The starting design was a 116-residue nanobody modelled against a DNA methylase from Pseudomonas, where it lay across two helical segments and a loop. Every structure here was computed, and each reported effect rests on a prediction rather than a measurement.

Target sequence: MPPKHRPLPAWHKQRARELRTTATDAEVRLWYCLRSGRLGGLKFRRQHPLPPYILDFYCEAAKLAVELDGSQHGGEDDAARTLDLEREGIMVLRFWNDQALKETEAVLQEIYRVASERIALLTL

Starting nanobody: EVQLQASGGGLVQAGGSLRLSCAASRSLSDFLIMGWYRQAPGKQRELVASIFSDGSTIYPDSVKGRFAISRDNAENTVYLQMNSLKPEDTAVYYCNTLTKEIREFWGQGTQVTVSS

Modelled complex:
């Protein structure tokens, strides 16, 4: 099973209906954990505009976008979005909505690990 | 409703140490994240240390290696051990919690003053 990258859309279909409400809850839960520098002093912005996109959460110091994903958003749009952001030097880290809801501490620890590594690399 | 009582601030010489305490009115098992923040005059409030429900901790670089957050579940208390204090650590220190229901609570501030 490939870790951290998006499978083909068919594998998401059984979860589309159950995740529609949880997308809002997951975003709110993760934002409250990230806001006000709560995660190691990292400054995240919510719904950060980077035309033509709006990023779920963005840390400028790490050039890191964190995005929550549901089964109705899979496939080619995510791949094109990732490539465009990488062209701008922005790394994209994605989690499923139910990871953010059910494994919040693990999600936060991974965000902190990746952001810290990115900051160290970017300041060399 | 969560009540947080911060204490242990005071005046200390540079290079000295202080330990802050934050007593909670509920079991620490109810909290997802507890943390210490500080605010110096004319500056924004900033995180100093966090401790997660699994016991893992996070520190910003400005205090890493000098400050240590810990907890005592039996006493419902979170501590901040501050070592090698510098004048720039002078601030009002606040404890904070985010509950597992994503409700945020703040304690009253305790003044820490580090003289040169």
């Amino acid at each position: 099973m490939p870790p951290k990258h998006r499978p083909l859309p068919a594998w998401h279909k059984q979860r589309a209906r159950e995740l529609r409400t949880t997308a809002t809850d997951a975003e709110v839960r993760l934002w409250y954990c990230l806001r006000s520098g709560r995660l190691g002093g990292l400054k995240f912005r919510r719904q950060h505009p980077l035309p033509p996109y709006i990023l779920d959460f963005y840390c400028e110091a790490a050039k890191l976008a964190v995005e929550l994903d549901g089964s109705q958003h899979g496939g080619e749009d995510d791949a094109a979005r990732t490539l465009d952001l990488e062209r701008e030097g922005i790394m994209v880290l994605r989690f499923w909505n139910d990871q953010a809801l059910k494994e919040t501490e693990a999600v936060l620890q991974e965000i902190y690990r990746v952001a810290s590594e990115r900051i160290a690399l970017l300041t060399l | 409703e969560v009540q947080l009582q911060a204490s242990g601030g005071g005046l200390v010489q540079a290079g000295g140490s202080l330990r802050l305490s934050c007593a909670a009115s509920r079991s620490l098992s109810d909290f997802l994240i507890m943390g210490w923040y500080r605010q110096a005059p004319g500056k924004q409030r900033e995180l100093v240390a966090s401790i997660f429900s699994d016991g893992s901790t996070i520190y910003p670089d400005s205090v890493k290696g000098r400050f240590a957050i810990s907890r005592d579940n039996a006493e419902n208390t979170v501590y901040l051990q501050m070592n090698s204090l510098k004048p720039e650590d002078t601030a009002v220190y606040y404890c904070n919690t985010l509950t597992k229901e994503i409700r945020e609570f703040w304690g009253q501030g305790t003044q820490v003053t580090v003289s040169s």

Residues are numbered sequentially along each chain, not by an antibody scheme. The target's Arg38 sat at the heart of the site. The binder's Ile33 and Leu98 packed against it, Asn96 hydrogen-bonded to it, Ser50 bonded to its backbone, and Glu104 formed salt bridges with both it and target Arg35. Nearby, Ile102 of the binder's CDR3 rested on target Arg29 and Tyr32. CDR2 faced the other helical segment, meeting target Glu105, Leu108, Gln109 and Tyr112.

Each candidate was made from the best design so far, called the reference, and compared with it.

## Candidate 1: N96F

With N96F in CDR3, predicted affinity fell far below that of the reference. Asn96 had hydrogen-bonded to target Arg38, which a phenyl ring cannot do in the same way. That loss was a plausible cause, although the variant could not be placed reliably on the target.

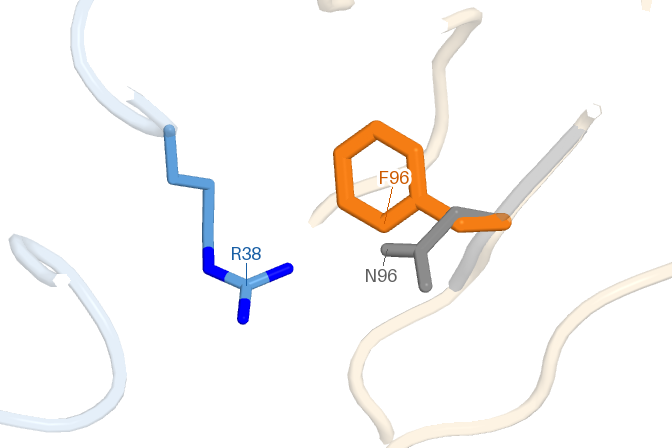
N96F overlaid on the earlier pose, with the old side chain in gray, the new one in orange and target Arg38 in blue. Here and below, any dashes link polar atoms that lie close in one sampled model; some don't hold up in repeat predictions, and the text doesn't count them.

## Candidate 2: N96G

The sequence containing N96G was predicted to bind far more loosely, and its pose was also uncertain. Glycine removes the side chain altogether. Since a large and a tiny replacement both fared badly, the missing amide bond to target Arg38 seemed a better explanation than crowding alone.

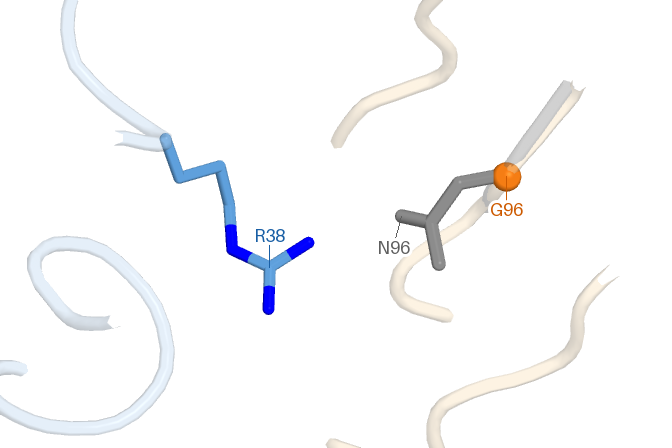
N96G overlaid on the earlier pose, beside target Arg38.

## Candidate 3: S50E and I58P

The binder with S50E and I58P in CDR2 was expected to bind less avidly than the reference. Ser50 had bonded to the backbone of target Arg38, while Ile58 had lain against target Leu39, Gly40 and Tyr112. Glutamate lacks serine's hydroxyl donor and proline constrains the backbone, so either could have been responsible. No dependable pose emerged.

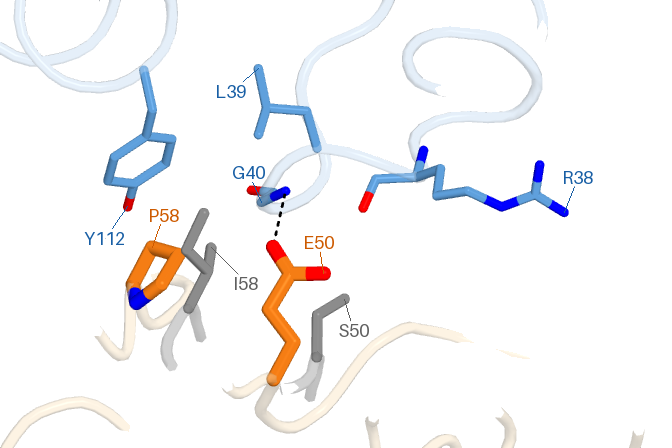
S50E and I58P with target Arg38, Leu39, Gly40 and Tyr112.

## Candidate 4: L32T

L32T in CDR1 appeared to leave computed affinity lower. Threonine still touched target Glu105, as leucine had, but the binder's Ile33 and Asn96 both lost their contacts with target Arg38. The cost may therefore have been indirect, arising from a changed fit around the arginine.

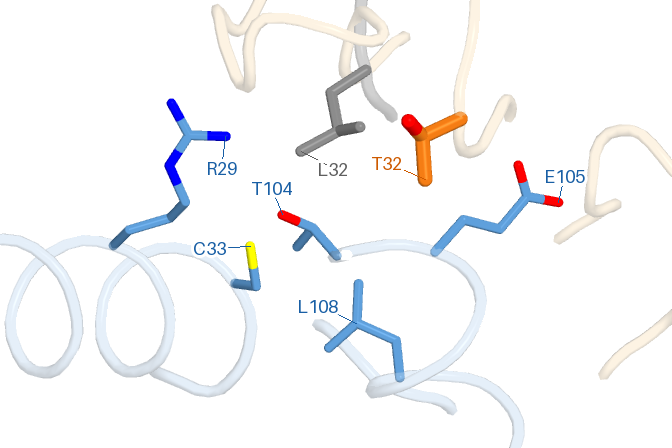
L32T with target Arg29, Cys33, Thr104, Glu105 and Leu108.

## Candidate 5: F52W and S56L

The prediction for F52W with S56L was, in short, far worse. In CDR2, Phe52 had rested on target Leu108, and Ser56 had hydrogen-bonded to target Gln109. Tryptophan needs more room and leucine's side chain cannot hydrogen-bond, but without a trustworthy pose neither explanation could be checked.

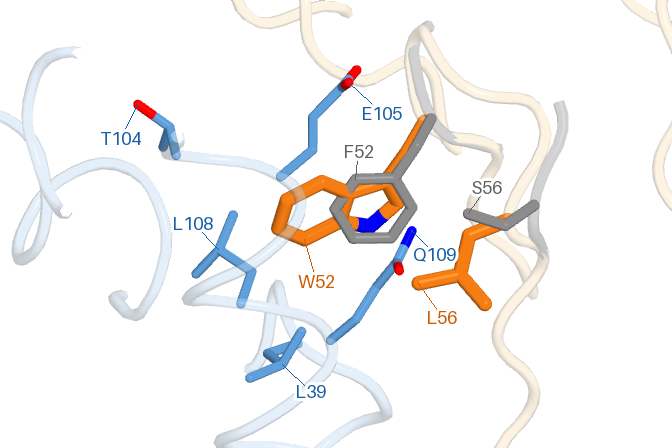
F52W and S56L overlaid on the earlier pose, near target Glu105, Leu108 and Gln109.

## Candidate 6: D54M

With D54M in CDR2, predicted affinity improved over the reference. Asp54 had hydrogen-bonded to target Gln109, but it also held a negative charge close to target Glu105. Methionine gave up the Gln109 bond while keeping the packing and backbone hydrogen bond to Glu105, and the binder's Ser56 gained a bond to that glutamate. Relief of charge repulsion probably outweighed the lost bond. D54M was carried forward.

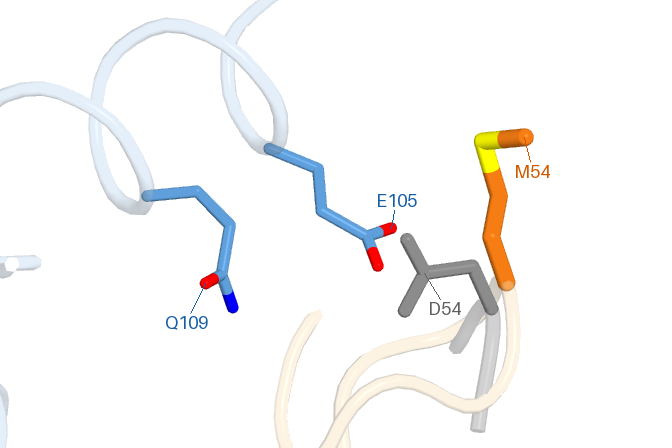
D54M with target Glu105 and Gln109.

## Candidate 7: F52I

The sequence containing F52I was modelled as binding more loosely. In the new reference, Phe52 touched both Glu105 and Leu108 of the target, whereas isoleucine reached only Glu105. The binder also lost hydrogen bonds from Ser50 to the target's Arg38 backbone and from Ser56 to Glu105. A shorter side chain, branched near the backbone, seemed to fit this helix less well.

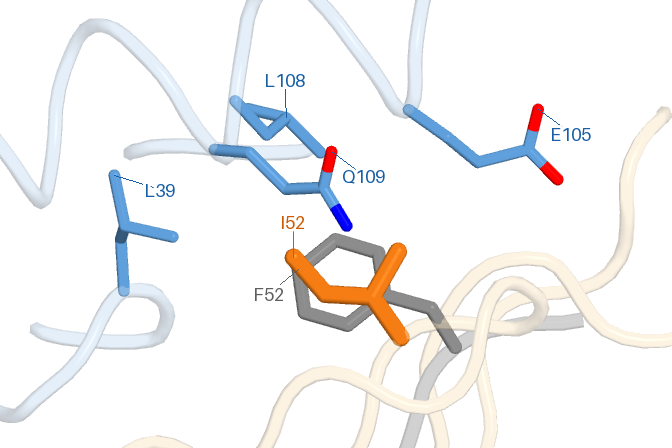
F52I with target Leu39, Glu105, Leu108 and Gln109.

## Candidate 8: I58Y and I102E

The binder with I58Y and I102E was expected to bind far less avidly, and its placement was unresolved. Ile58 had contacted target Tyr112, and Ile102 had packed against target Arg29 and Tyr32. Glutamate might in principle pair with an arginine, but it sacrifices nonpolar surface. Either that trade or tyrosine's bulk could have caused the decline.

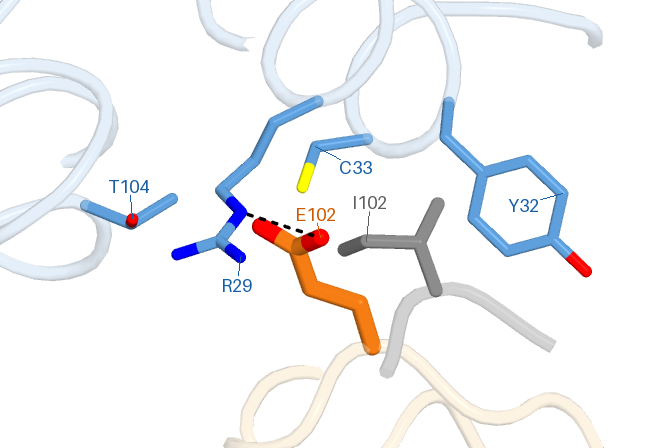
I102E with target Arg29, Tyr32, Cys33 and Thr104.

## Candidate 9: F52I and S56Q

F52I with S56Q seemed to leave predicted affinity about where it was. Ile52 again missed target Leu108. Gln56 kept serine's hydrogen bond to target Gln109 and added packing there, although binder positions 54 and 56 lost their bonds to target Glu105. Because F52I alone had been unfavorable, glutamine apparently compensated for it. The reference was unchanged.

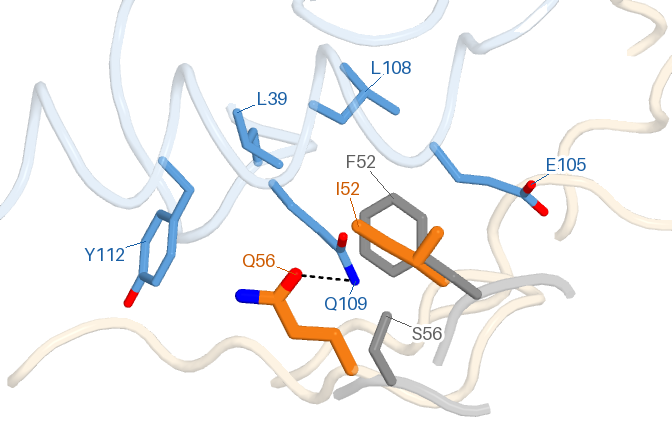
F52I and S56Q with target Leu39, Glu105, Leu108, Gln109 and Tyr112.

## Candidate 10: S56T and I58L

In a word, the prediction for S56T with I58L was better. Thr56 kept the bond to target Gln109 but not the one to Glu105. Leu58 reached target Leu39, Gly40 and Tyr112, where isoleucine in the reference had met only Tyr112.

The binder's framework also engaged the target loop, with Tyr37 against Ser36 and Leu47 against Gly37 and Arg38, while binder Tyr59 lost its backbone bond to Tyr112. Broader packing may explain the gain, though neither mutation was tested alone. Both entered the reference.

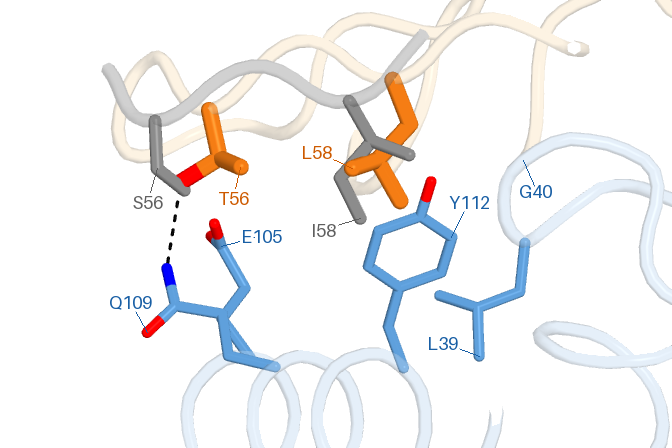
S56T and I58L with target Leu39, Gly40, Glu105, Gln109 and Tyr112.

## Candidate 11: I33Q

With I33Q in CDR1, predicted affinity dropped sharply. Ile33 had packed against target Cys33 and Arg38. Glutamine stayed against Arg38 and even bonded to its backbone, but it lost Cys33, and the framework's recently gained loop contacts disappeared. An added hydrogen bond apparently could not replace a nonpolar fit.

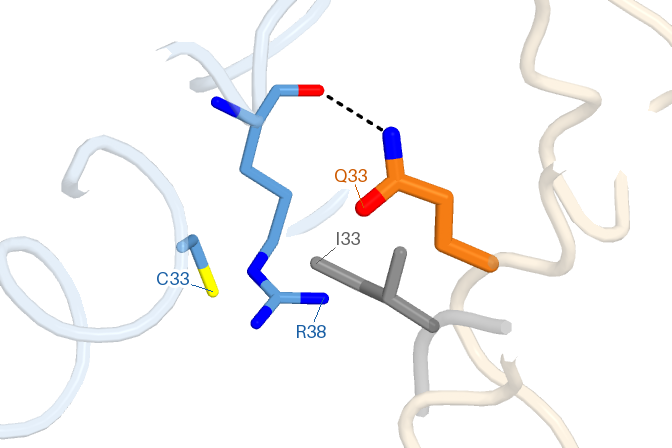
The binder's I33Q with target Cys33 and Arg38.

## Candidate 12: L58I and Y59F

The sequence containing L58I and Y59F was predicted to bind more loosely. Ile58 retained target Leu39 and Tyr112 but not Gly40, while residue 59 only grazed the target in either form. Binder Tyr37 and Leu47 lost contact with target Ser36 and Gly37, respectively. Poorer seating on the loop was a possible cause, attributable to either mutation.

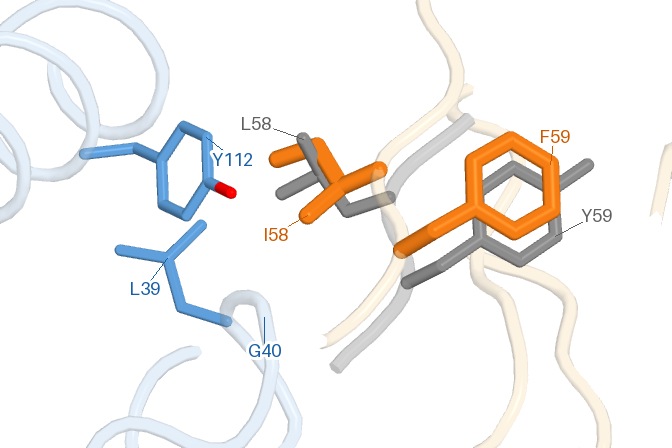
L58I and Y59F with target Leu39, Gly40 and Tyr112.

## Candidate 13: L58S

The binder with L58S was expected to bind less avidly. Serine still touched target Tyr112 and bonded to the Gly40 backbone, but gave up leucine's packing on Leu39 and Gly40. Elsewhere, binder Leu98 lost target Tyr32, while new contacts formed with target Gly41 and Gln109. The result suggested that hydrophobic bulk served position 58 better than a polar bond.

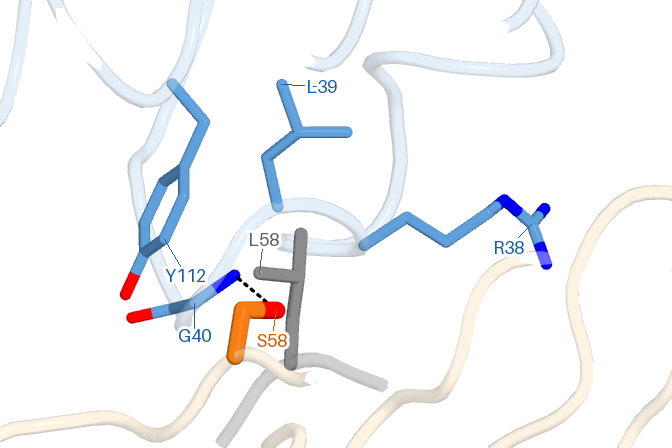
L58S with target Arg38, Leu39, Gly40 and Tyr112.

## Candidate 14: N96I and L98M

N96I with L98M appeared to leave computed affinity far lower, with no reliable pose. Asn96 had bonded to target Arg38, and Leu98 had fitted against target Tyr32, Cys33 and Arg38. The decline matched the earlier losses of the Asn96 amide, so it revealed little about methionine at position 98.

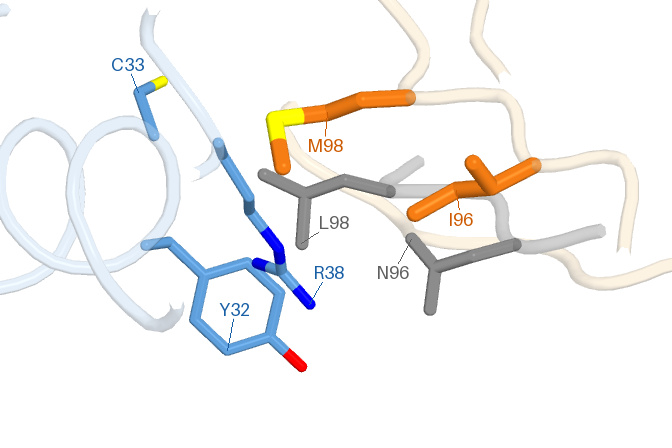
N96I and L98M with target Tyr32, Cys33 and Arg38.

## Candidate 15: L32Y and I33E

The computed verdict on L32Y with I33E was much worse. Leu32 had only brushed the target, whereas tyrosine packed against and hydrogen-bonded to target Arg29. Glu33 formed a salt bridge with target Arg38 but lost isoleucine's contact with Cys33. Binder Tyr37 also left target Ser36, and Lys100 lost its backbone bond to target Arg29. As with I33Q, a polar residue at position 33 may have spoiled the fit, although the tyrosine could have contributed.

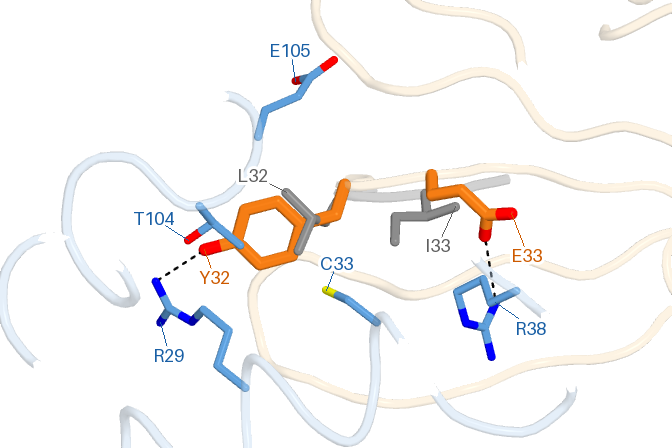
L32Y and I33E with target Arg29, Cys33, Arg38, Thr104 and Glu105.

## Candidate 16: I102L

With I102L in CDR3, predicted affinity was roughly retained. Leucine preserved the packing against target Arg29 and Tyr32 and also reached Val28, without evident benefit. The position seemed to accept either aliphatic shape, and the reference kept Ile102.

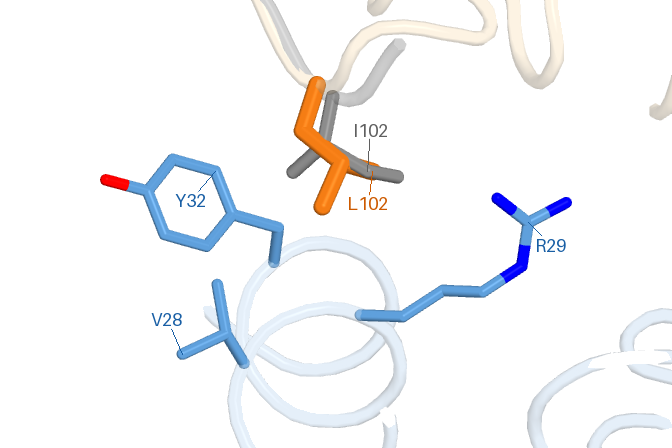
I102L with target Val28, Arg29 and Tyr32.

## Candidate 17: F52L and M54G

The sequence containing F52L and M54G was predicted to bind more tightly. Unlike isoleucine, Leu52 kept both of phenylalanine's contacts, target Glu105 and Leu108. Gly54 lost methionine's packing but retained the backbone bond to Glu105. Binder Tyr59 regained its backbone bond to target Tyr112, while Leu58 lost target Gly40. Smaller side chains may have let CDR2 settle against the helix, though their separate effects were unknown. Both mutations were kept.

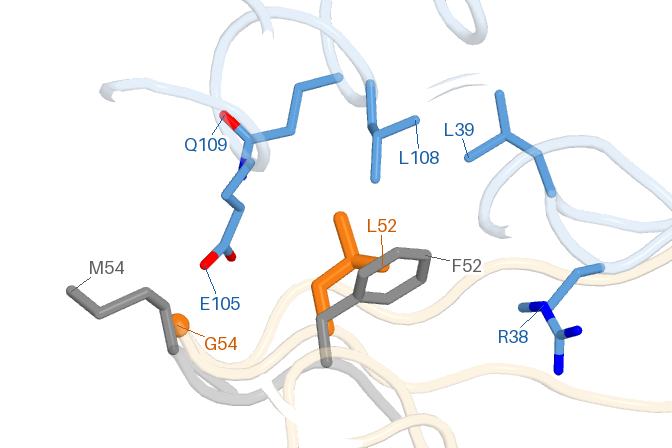
F52L and M54G with target Arg38, Leu39, Glu105, Leu108 and Gln109.

## The resulting design

Candidate 17 was the best design overall, with far better predicted binding than the start and a confidently modelled interface. It carried F52L, D54G, S56T and I58L, all in CDR2.

Final sequence: EVQLQASGGGLVQAGGSLRLSCAASRSLSDFLIMGWYRQAPGKQRELVASILSGGTTLYPDSVKGRFAISRDNAENTVYLQMNSLKPEDTAVYYCNTLTKEIREFWGQGTQVTVSS

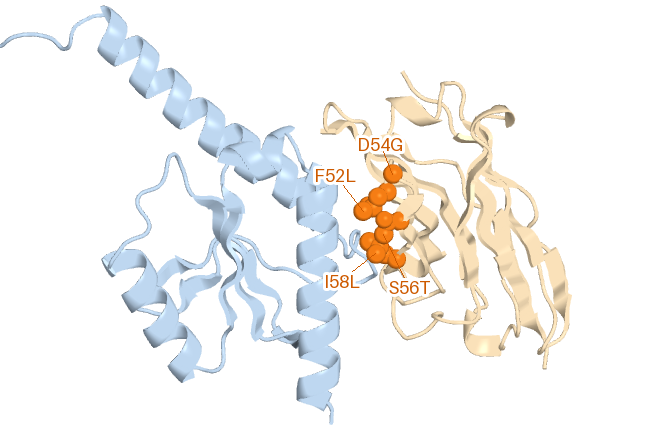
The final complex, with the target in pale blue, the binder in pale orange and side chains that differ from the start as orange spheres.

Around target Arg38, the predictions favored preserving the binder's original arrangement: the amide of Asn96, the hydroxyl of Ser50 and the nonpolar Ile33 and Leu98. The evidence was clearest for positions 96 and 33, which were mutated singly. Binder Glu104 supplied salt bridges to target Arg35 and Arg38 but was never varied, and either isoleucine or leucine at binder position 102 covered target Arg29 and Tyr32.

In CDR2, they favored leucine or phenylalanine at 52 to reach target Leu108, an uncharged residue at 54 beside target Glu105, a polar side chain at 56 to bond with target Gln109, and leucine at 58 to span target Leu39 and Tyr112. They argued against replacing Asn96, holding a negative charge next to Glu105, and exchanging the hydrophobic packing at 33 or 58 for polar contacts, even when a new hydrogen bond or salt bridge appeared.